Reading a nanobody against a HicA-family toxin, one substitution at a time

Our target is a HicA-family toxin of a type II toxin-antitoxin system, from Brachyspira intermedia; the sequence used may be one domain of it. Toxins of this family typically cut RNA and are held in check by a partner antitoxin.

Target sequence: MSKLILKDAKTIEKLLLLLELVQQRQKGSHAFYKHEDGRCTVITFHSSKVISRPLIRKILNEINLYVEEYNNLIEKL

The binder is a nanobody, a single antibody domain that usually grips through three loops, CDR1, CDR2 and CDR3. Residues are numbered sequentially along each chain as shown.

Starting binder sequence: QVQLVESGGGLVQAEGSLRLSCLVSGDTSDAIFYGWYRQAPGKQREFVARITLFGRPNYADSVRGRFTISKDNSKKTLYLQMGSLQPEDTAVYYCRLLTLDSYWGQGTQVTVSS

Structure prediction before any mutation:
């Protein structure tokens, strides 16, 4: 099992858009994303700070993506 | 460089079953996921099912529990097993491969009679 690669919120947003999640709303620094299949998640934009490993893992579970699939995709973004 | 060819569509009675196939040819080394979409007359194309390279599927709510997406890597074929079909499932079904670009098949007609 590959080690989870950490990235900032802007890079995670690029991943969500690539996977066809669409921003539904943004309140302050919180942006809500939803796919037409019902999957949804939230990212919080905080300058250039990387998102913590537990929060990235939570996002991956909510968008139903394995860590290895995530690692392969995120390095291309 | 990538071609997707659907087959298996046709006319089927309500509550019936049908299996769609999508033969994938060309270089798929950059593949992100494979999917099925459909477009009914007068409507926008909508998501049906997706499967990642490692086999994790996702389904639209309208088909969850009735449709199964799968992939046979040895045959380079994506499948959609459709069960408990209803007239509202009538549509042209499209196979999709997502890379950084997007590739679509030509579509196959599925018609469900009442």
């Amino acid at each position: 099992m590959s080690k989870l690669i950490l990235k900032d919120a802007k890079t995670i947003e690029k991943l969500l858009l690539l996977l066809e999640l669409v921003q539904q709303r943004q309140k302050g620094s919180h942006a809500f994303y939803k796919h037409e299949d019902g999957r949804c998640t939230v990212i919080t934009f905080h300058s250039s700070k990387v998102i913590s490993r537990p929060l990235i893992r939570k996002i991956l579970n909510e968008i139903n993506l394995y860590v290895e699939e995530y690692n392969n995709l995120i390095e291309k973004l | 460089q990538v071609q997707l060819v659907e087959s298996g569509g046709g006319l089927v009675q309500a509550e019936g079953s049908l299996r769609l196939s999508c033969l994938v040819s060309g270089d798929t080394s950059d593949a992100i996921f494979y999917g099925w979409y459909r477009q009914a007359p007068g409507k926008q194309r909508e998501f049906v099912a997706r499967i990642t390279l490692f086999g994790r599927p996702n389904y639209a709510d309208s088909v969850r529990g009735r449709f199964t997406i799968s992939k046979d890597n040895s045959k380079k074929t994506l499948y959609l097993q459709m069960g408990s079909l209803q007239p509202e499932d009538t549509a042209v079904y499209y196979c999709r491969l997502l890379t950084l670009d997007s590739y679509w098949g030509q579509g196959t007609q599925v018609t469900v009679s009442s």

How does this starting design sit on the target? The model cannot place it with any confidence, so its contacts cannot be read at first. Structures and outcomes alike are computed here: every claim about binding comes from a structure predictor, and none from a laboratory test. Each trial is compared with the running best, which at the outset is the starting design.

Problem: Trial 1 takes T52, in the binder's CDR2, a small polar residue with no reliably placed contacts. If T52L were made, would binding to the target suffer?

Solution: Yes, predicted binding would suffer, and the running best keeps T52. L52 has no trustworthy placement either, so the contacts offer no reason.

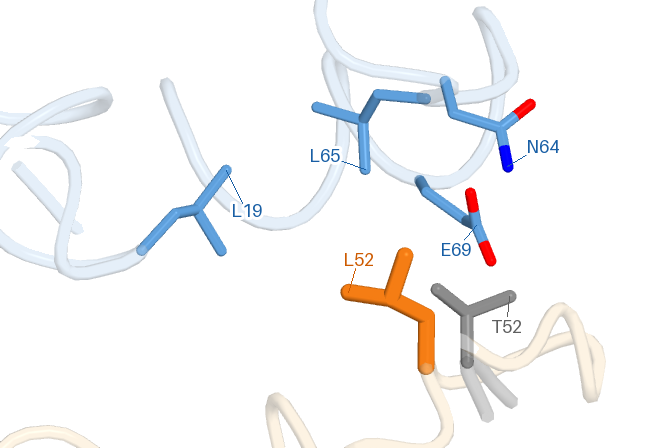
Close-up of T52L, old side chain gray and new one orange, with target residues L19, N64, L65 and E69 in blue. These views use one predicted model apiece and draw its polar contacts as dashes; a bond that most other predictions lack is treated as absent in the text.

Problem: Trial 2 moves to F54, also in CDR2, an aromatic residue whose contacts are equally unreadable in the running best. What verdict would you give F54L for binding the target?

Solution: Neutral; predicted binding is flat, and F54 stays. L54 does appear at the interface, resting against the target's Y66, E68 and E69, with its backbone hydrogen-bonded to E69. With no dependable view of F54 for comparison, we cannot say what was exchanged.

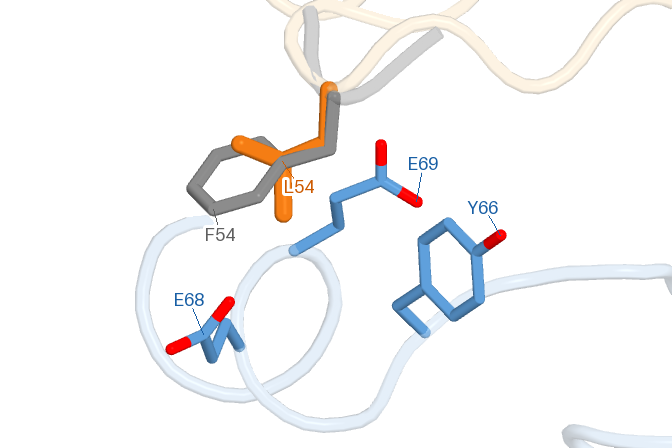
Close-up of F54L with target residues Y66, E68 and E69.

Problem: Trial 3 concerns N58, towards the end of CDR2, again without a readable contact. How would N58P change the interaction with the target?

Solution: It would weaken it, by the model's estimate, so N58 is retained. P58 is not placed confidently. Proline gives up asparagine's polar amide, which may matter, but no contact confirms it.

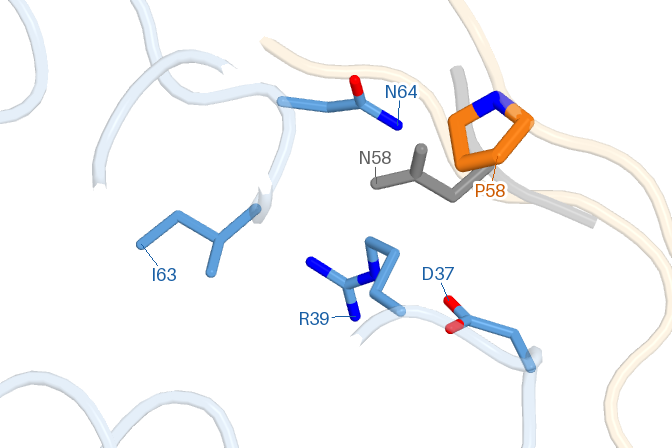
Close-up of N58P with target residues D37, R39, I63 and N64.

Problem: Trial 4 turns to CDR3 and L98, a greasy residue with no contact we can trust. What happens to binding of the target when the binder carries L98K?

Solution: Binding probably improves, the model predicts, and K98 enters the running best. The new side chain only grazes the target's L18 and E20. Lysine is positive and E20 negative, so a mild attraction is a plausible reason, though the contact is thin.

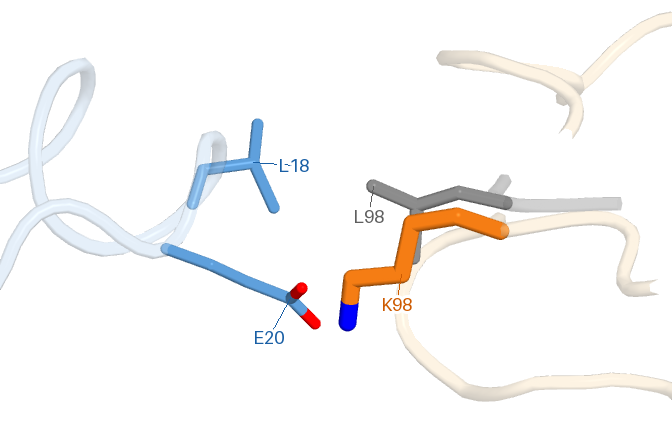
Close-up of L98K with target residues L18 and E20.

Problem: Trial 5 returns to CDR2. In the running best, the backbone of P57 makes a hydrogen bond to the target's N64. I hope you don't mind my asking, but does P57G reduce how well the binder holds onto the target?

Solution: No, the predicted hold is unaffected, and P57 stays. G57 makes the same backbone hydrogen bond to N64. Since the backbone makes this contact, the side chain is probably of little consequence.

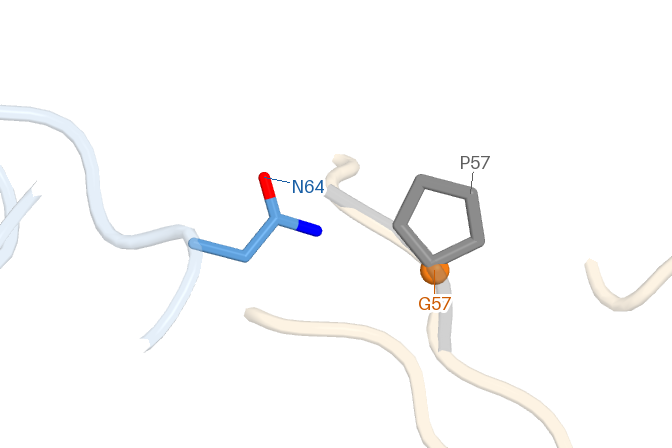
Close-up of P57G with target residue N64.

Problem: Trial 6 looks next door at R56, whose long, charged side chain hydrogen-bonds to N64 and lies against N64 and Y66 of the target. If R56T were made, would binding to the target suffer?

Solution: No, it would hold steady in the prediction, and R56 remains. T56 has only faint contact with N64, Y66 and E69, and P57 loses its backbone hydrogen bond to N64. Meanwhile the backbone of the binder's F47 gains one to E36. Perhaps gain and loss offset each other; the contacts alone do not settle it.

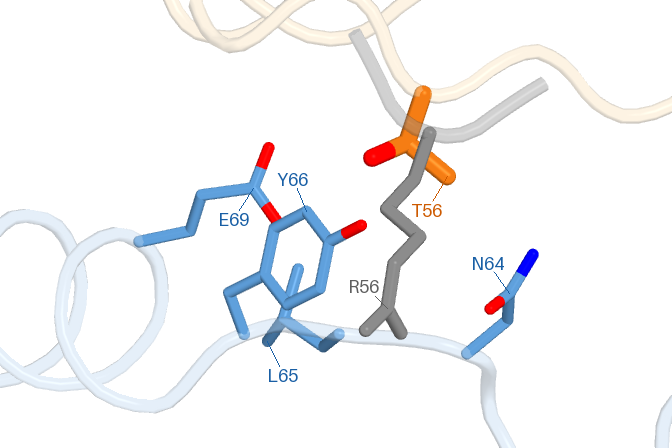
Close-up of R56T with target residues N64, L65, Y66 and E69.

Problem: Trial 7 goes back to CDR3, where L100 has just a slight contact with the target's L18. What verdict would you give L100F for binding the target?

Solution: Favourable; predicted binding goes up, and F100 joins the running best. F100 sits firmly against L18 and also reaches K76. A likely reason is size: the larger aromatic ring covers more of the target than leucine did.

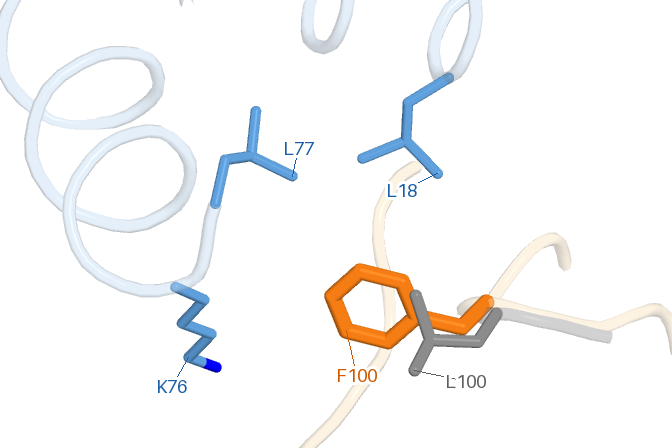
Close-up of L100F with target residues L18, K76 and L77.

Problem: Trial 8 examines G55, in CDR2, which has no side chain and comes only lightly near the target's E69. How would G55D change the interaction with the target?

Solution: It would weaken it greatly, according to the model, and G55 stays. The confident placement vanishes, leaving no contacts to read for D55. Possibly there is no room here for a side chain.

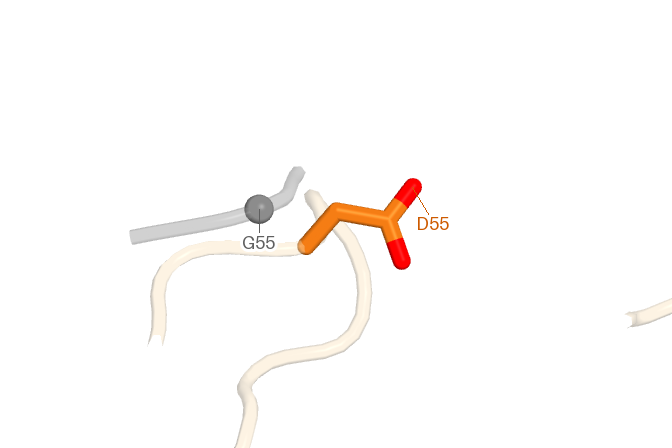
Close-up of G55D, with no target residue close enough to be drawn.

Problem: Trial 9 revisits position 100, where F100 now lies against L18 and K76 of the target. What happens to binding of the target when the binder carries F100I?

Solution: Binding probably deteriorates, and by a large margin in the prediction, so F100 is kept. I100 has only a light touch on L18 and none on K76. Isoleucine is greasy too, but it is smaller and lacks the ring, which may be why it covers less.

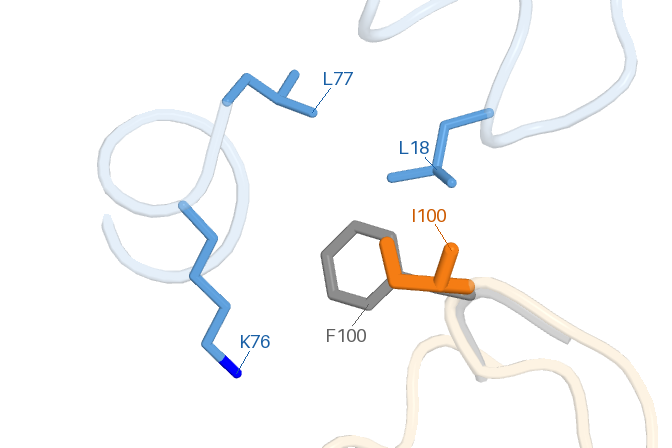
Close-up of F100I with target residues L18, K76 and L77.

Problem: Trial 10 comes back to N58, whose contacts are now visible: it lies against the target's D37 and R39 and hydrogen-bonds to N64. I hope you don't mind my asking, but does N58Q reduce how well the binder holds onto the target?

Solution: Yes, the predicted hold is much reduced, and N58 stays. Q58 has no reliable placement. Glutamine carries the same amide on a longer side chain, so the added length is a reasonable suspect.

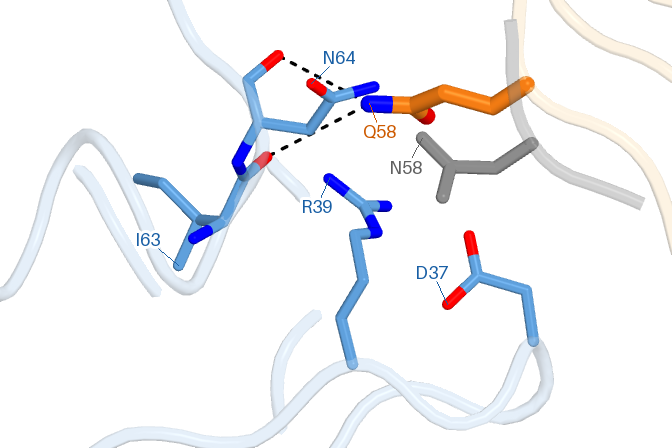
Close-up of N58Q with target residues D37, R39, I63 and N64.

Problem: Trial 11 takes F54 again, now seen resting against the target's Y66, E68 and E69, with a backbone hydrogen bond to E69. If F54W were made, would binding to the target suffer?

Solution: Yes, the model expects it to suffer badly, and F54 is retained. Curiously, W54 keeps every one of those contacts; the visible loss is elsewhere, where N58 no longer meets D37. Tryptophan's extra bulk may disturb the fit, but the contacts hardly explain so large a drop.

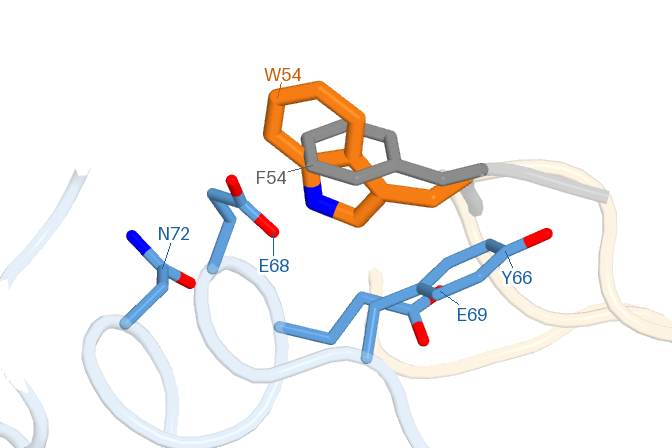
Close-up of F54W with target residues Y66, E68, E69 and N72.

Problem: Trial 12 makes four changes at once. I32, in CDR1, lies against the target's L18 and L73; T52 hydrogen-bonds to E69; R56 hydrogen-bonds to N64 and lies against N64 and Y66; F100 covers L18 and K76. What verdict would you give I32L + T52D + R56L + F100L for binding the target?

Solution: Unfavourable; predicted binding goes far down, and none of the four is carried forward. None of the new residues is placed with confidence. D52 would bring a negative charge towards the negative E69, one possible contributor, but the trial cannot apportion blame.

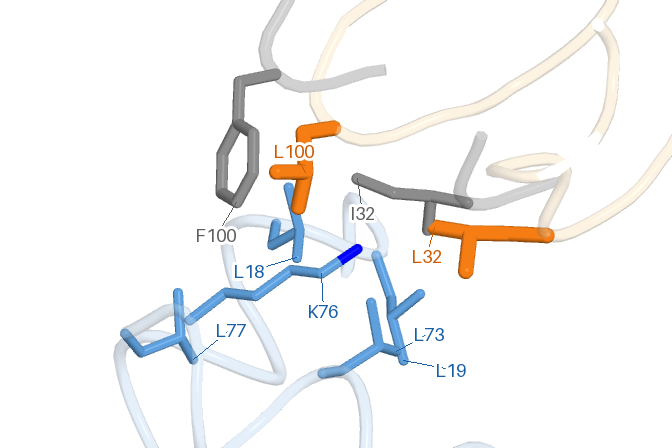
Close-up of I32L and F100L with target residues L18, L19, L73, K76 and L77.

Problem: Trial 13 asks about G55 once more, still only lightly in contact with E69. How would G55A change the interaction with the target?

Solution: It would weaken it greatly, the model says, and G55 stays. A55 has no dependable placement. Alanine adds just one small, uncharged group, so crowding is a possible reason that would cover D55 as well.

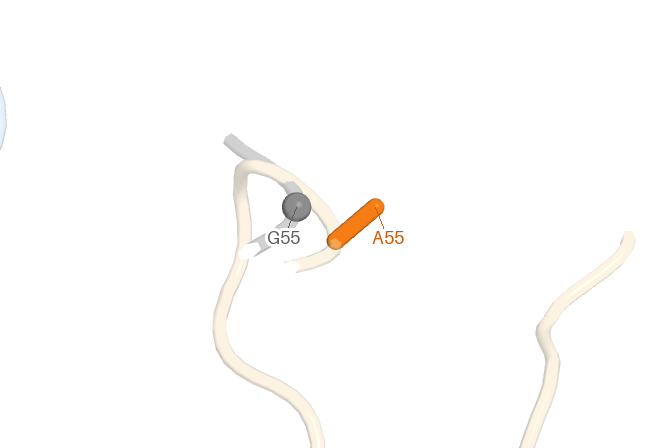
Close-up of G55A, with no target residue close enough to be drawn.

Problem: Trial 14 joins four substitutions. I32 lies against L18 and L73; R50, in CDR2, sits near the target's R39, positive beside positive; L53 has a backbone hydrogen bond to E69; Y59 lightly meets D37. What happens to binding of the target when the binder carries I32V + R50Q + L53H + Y59D?

Solution: Binding probably improves, by the model's reckoning, and all four enter the running best. V32, H53 and D59 keep their predecessors' contacts, while Q50 hydrogen-bonds to H35 and R39. Elsewhere F33 gains contact with E20, R56 gains a hydrogen bond to Y66, and N58 loses D37. Relief of the like charges at R39 is a plausible reason, but the four came together and none can claim the credit.

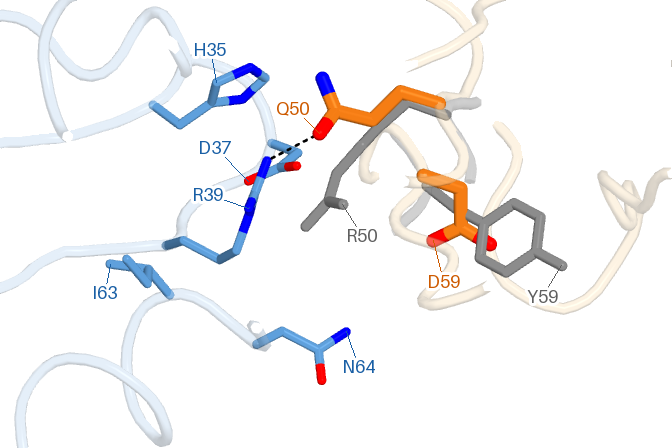
Close-up of R50Q and Y59D with target residues H35, D37, R39, I63 and N64.

Problem: Trial 15 repeats an earlier substitution in this new background, where N58 lies against R39 and hydrogen-bonds to N64. I hope you don't mind my asking, but does N58Q reduce how well the binder holds onto the target?

Solution: Yes, the predicted hold is again much reduced, and N58 stays. Q58 lies against D37 and R39 but loses the hydrogen bond to N64, and Q50 loses its own to R39. F47 gains a backbone hydrogen bond to E36. The longer side chain may simply not suit the spot.

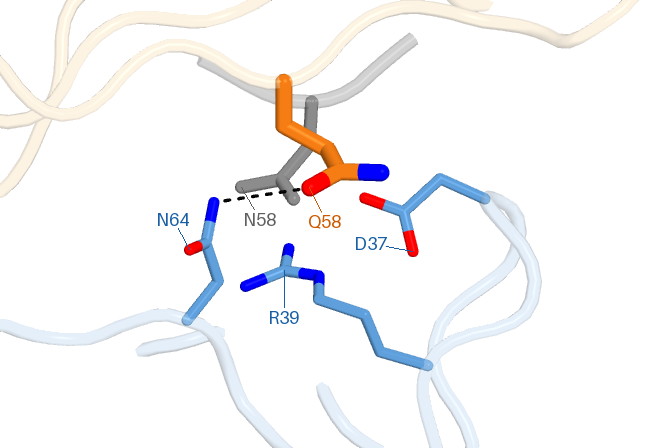
Close-up of N58Q with target residues D37, R39 and N64.

Problem: Trial 16 also repeats a substitution, at T52, which now hydrogen-bonds to the target's E69. If T52L were made, would binding to the target suffer?

Solution: No, predicted binding would actually improve, and L52 joins the running best. L52 makes light contact with L19, I63, N64, L65 and E69. Three hydrogen bonds disappear: Q50 to H35, and R56 to both N64 and Y66. Greasy leucine near L19, I63 and L65 is a sensible pairing, though the contacts do not show why it outweighs those losses, or why the first attempt fared worse.

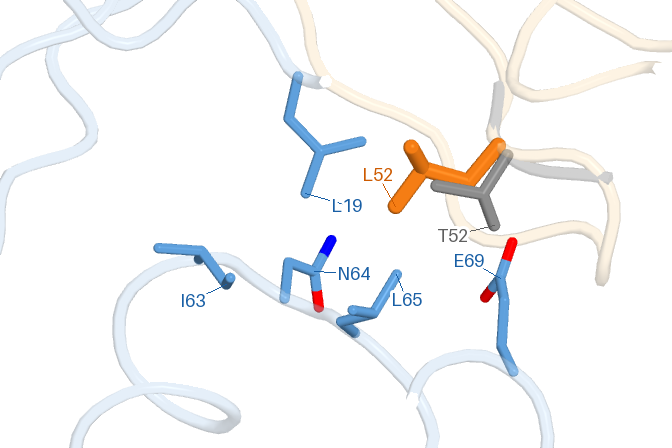
Close-up of T52L with target residues L19, I63, N64, L65 and E69.

Problem: Trial 17 tests F54 again, with its contacts to Y66, E68 and E69 and its backbone hydrogen bond to E69. What verdict would you give F54I for binding the target?

Solution: Unfavourable; predicted binding falls a long way, and F54 stays. I54 keeps E68, E69 and the backbone bond but loses Y66. R56 regains hydrogen bonds to N64 and Y66, and L52 lies closer against E69, yet the prediction still drops. Losing the aromatic ring beside Y66 is the likeliest reason.

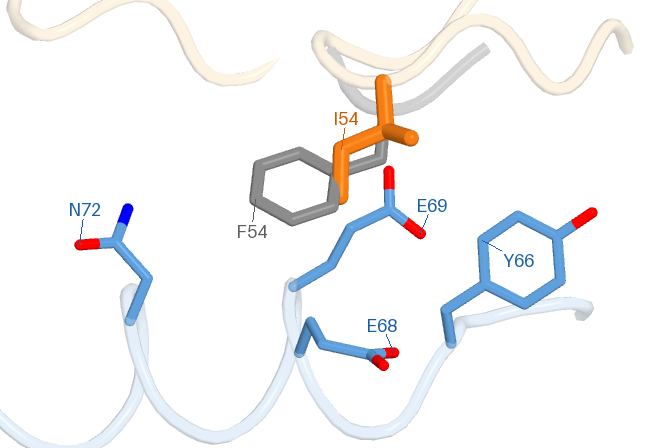
Close-up of F54I with target residues Y66, E68, E69 and N72.

Problem: Trial 18 takes V32, in CDR1, which rests against the target's L18 and L73. How would V32T change the interaction with the target?

Solution: It would weaken it greatly in the model, and V32 stays. T32 still meets L18 and L73, and L52 and R56 make the same gains as in the previous trial. But F54 loses Y66, and F100 loses K76. Threonine is close to valine in size but polar, which probably suits two leucines less well.

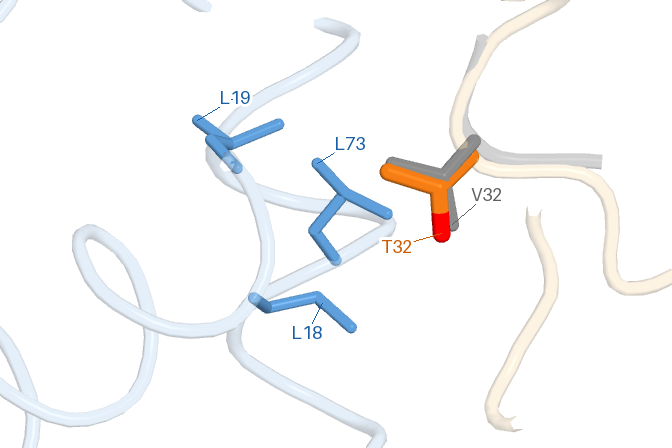
Close-up of V32T with target residues L18, L19 and L73.

The overall best is therefore the design from trial 16, carrying I32V + R50Q + T52L + L53H + Y59D + L98K + L100F. It is predicted to bind far better than the starting design, with a confidently modelled interface.

Final binder sequence: QVQLVESGGGLVQAEGSLRLSCLVSGDTSDAVFYGWYRQAPGKQREFVAQILHFGRPNDADSVRGRFTISKDNSKKTLYLQMGSLQPEDTAVYYCRLKTFDSYWGQGTQVTVSS

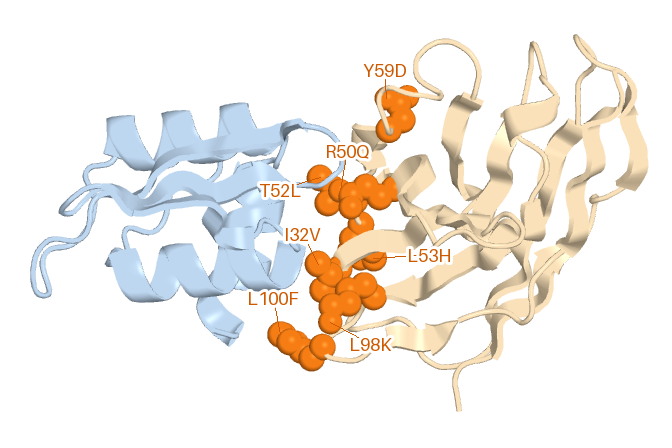
The whole final complex, target pale blue and binder pale orange, with the side chains that differ from the start as orange spheres.

What, then, does this target want from a binder? The predictions favor greasy side chains over its leucine-rich helical surface: V32 against L18 and L73, and the aromatic F100 across L18 and K76. At position 100, both leucine and isoleucine make poorer contact. F54 is favored beside Y66, E68 and E69; tryptophan and isoleucine both fare much worse, while leucine was level only in the unplaced starting design. L52 is favored in the later background but not in the first, so its value depends on its surroundings.

Polar needs are more exact. N58 is best left alone, since proline and glutamine both lose ground. Q50 hydrogen-bonds to R39 where an arginine would bring like charge, though its benefit was never isolated from V32, H53 and D59. Charge pairing is a sensible theme: in the final model D30 forms a salt bridge with K76 and R96 one with E20, though neither was varied. K98 helped too, with slender contact.

Keep G55 free of a side chain. Positions 56 and 57 look more forgiving, as R56T and P57G changed little when made alone. Above all, avoid trading a side chain for a near relative on the assumption that similar chemistry will do: here the predictions often penalize one extra carbon or one lost ring.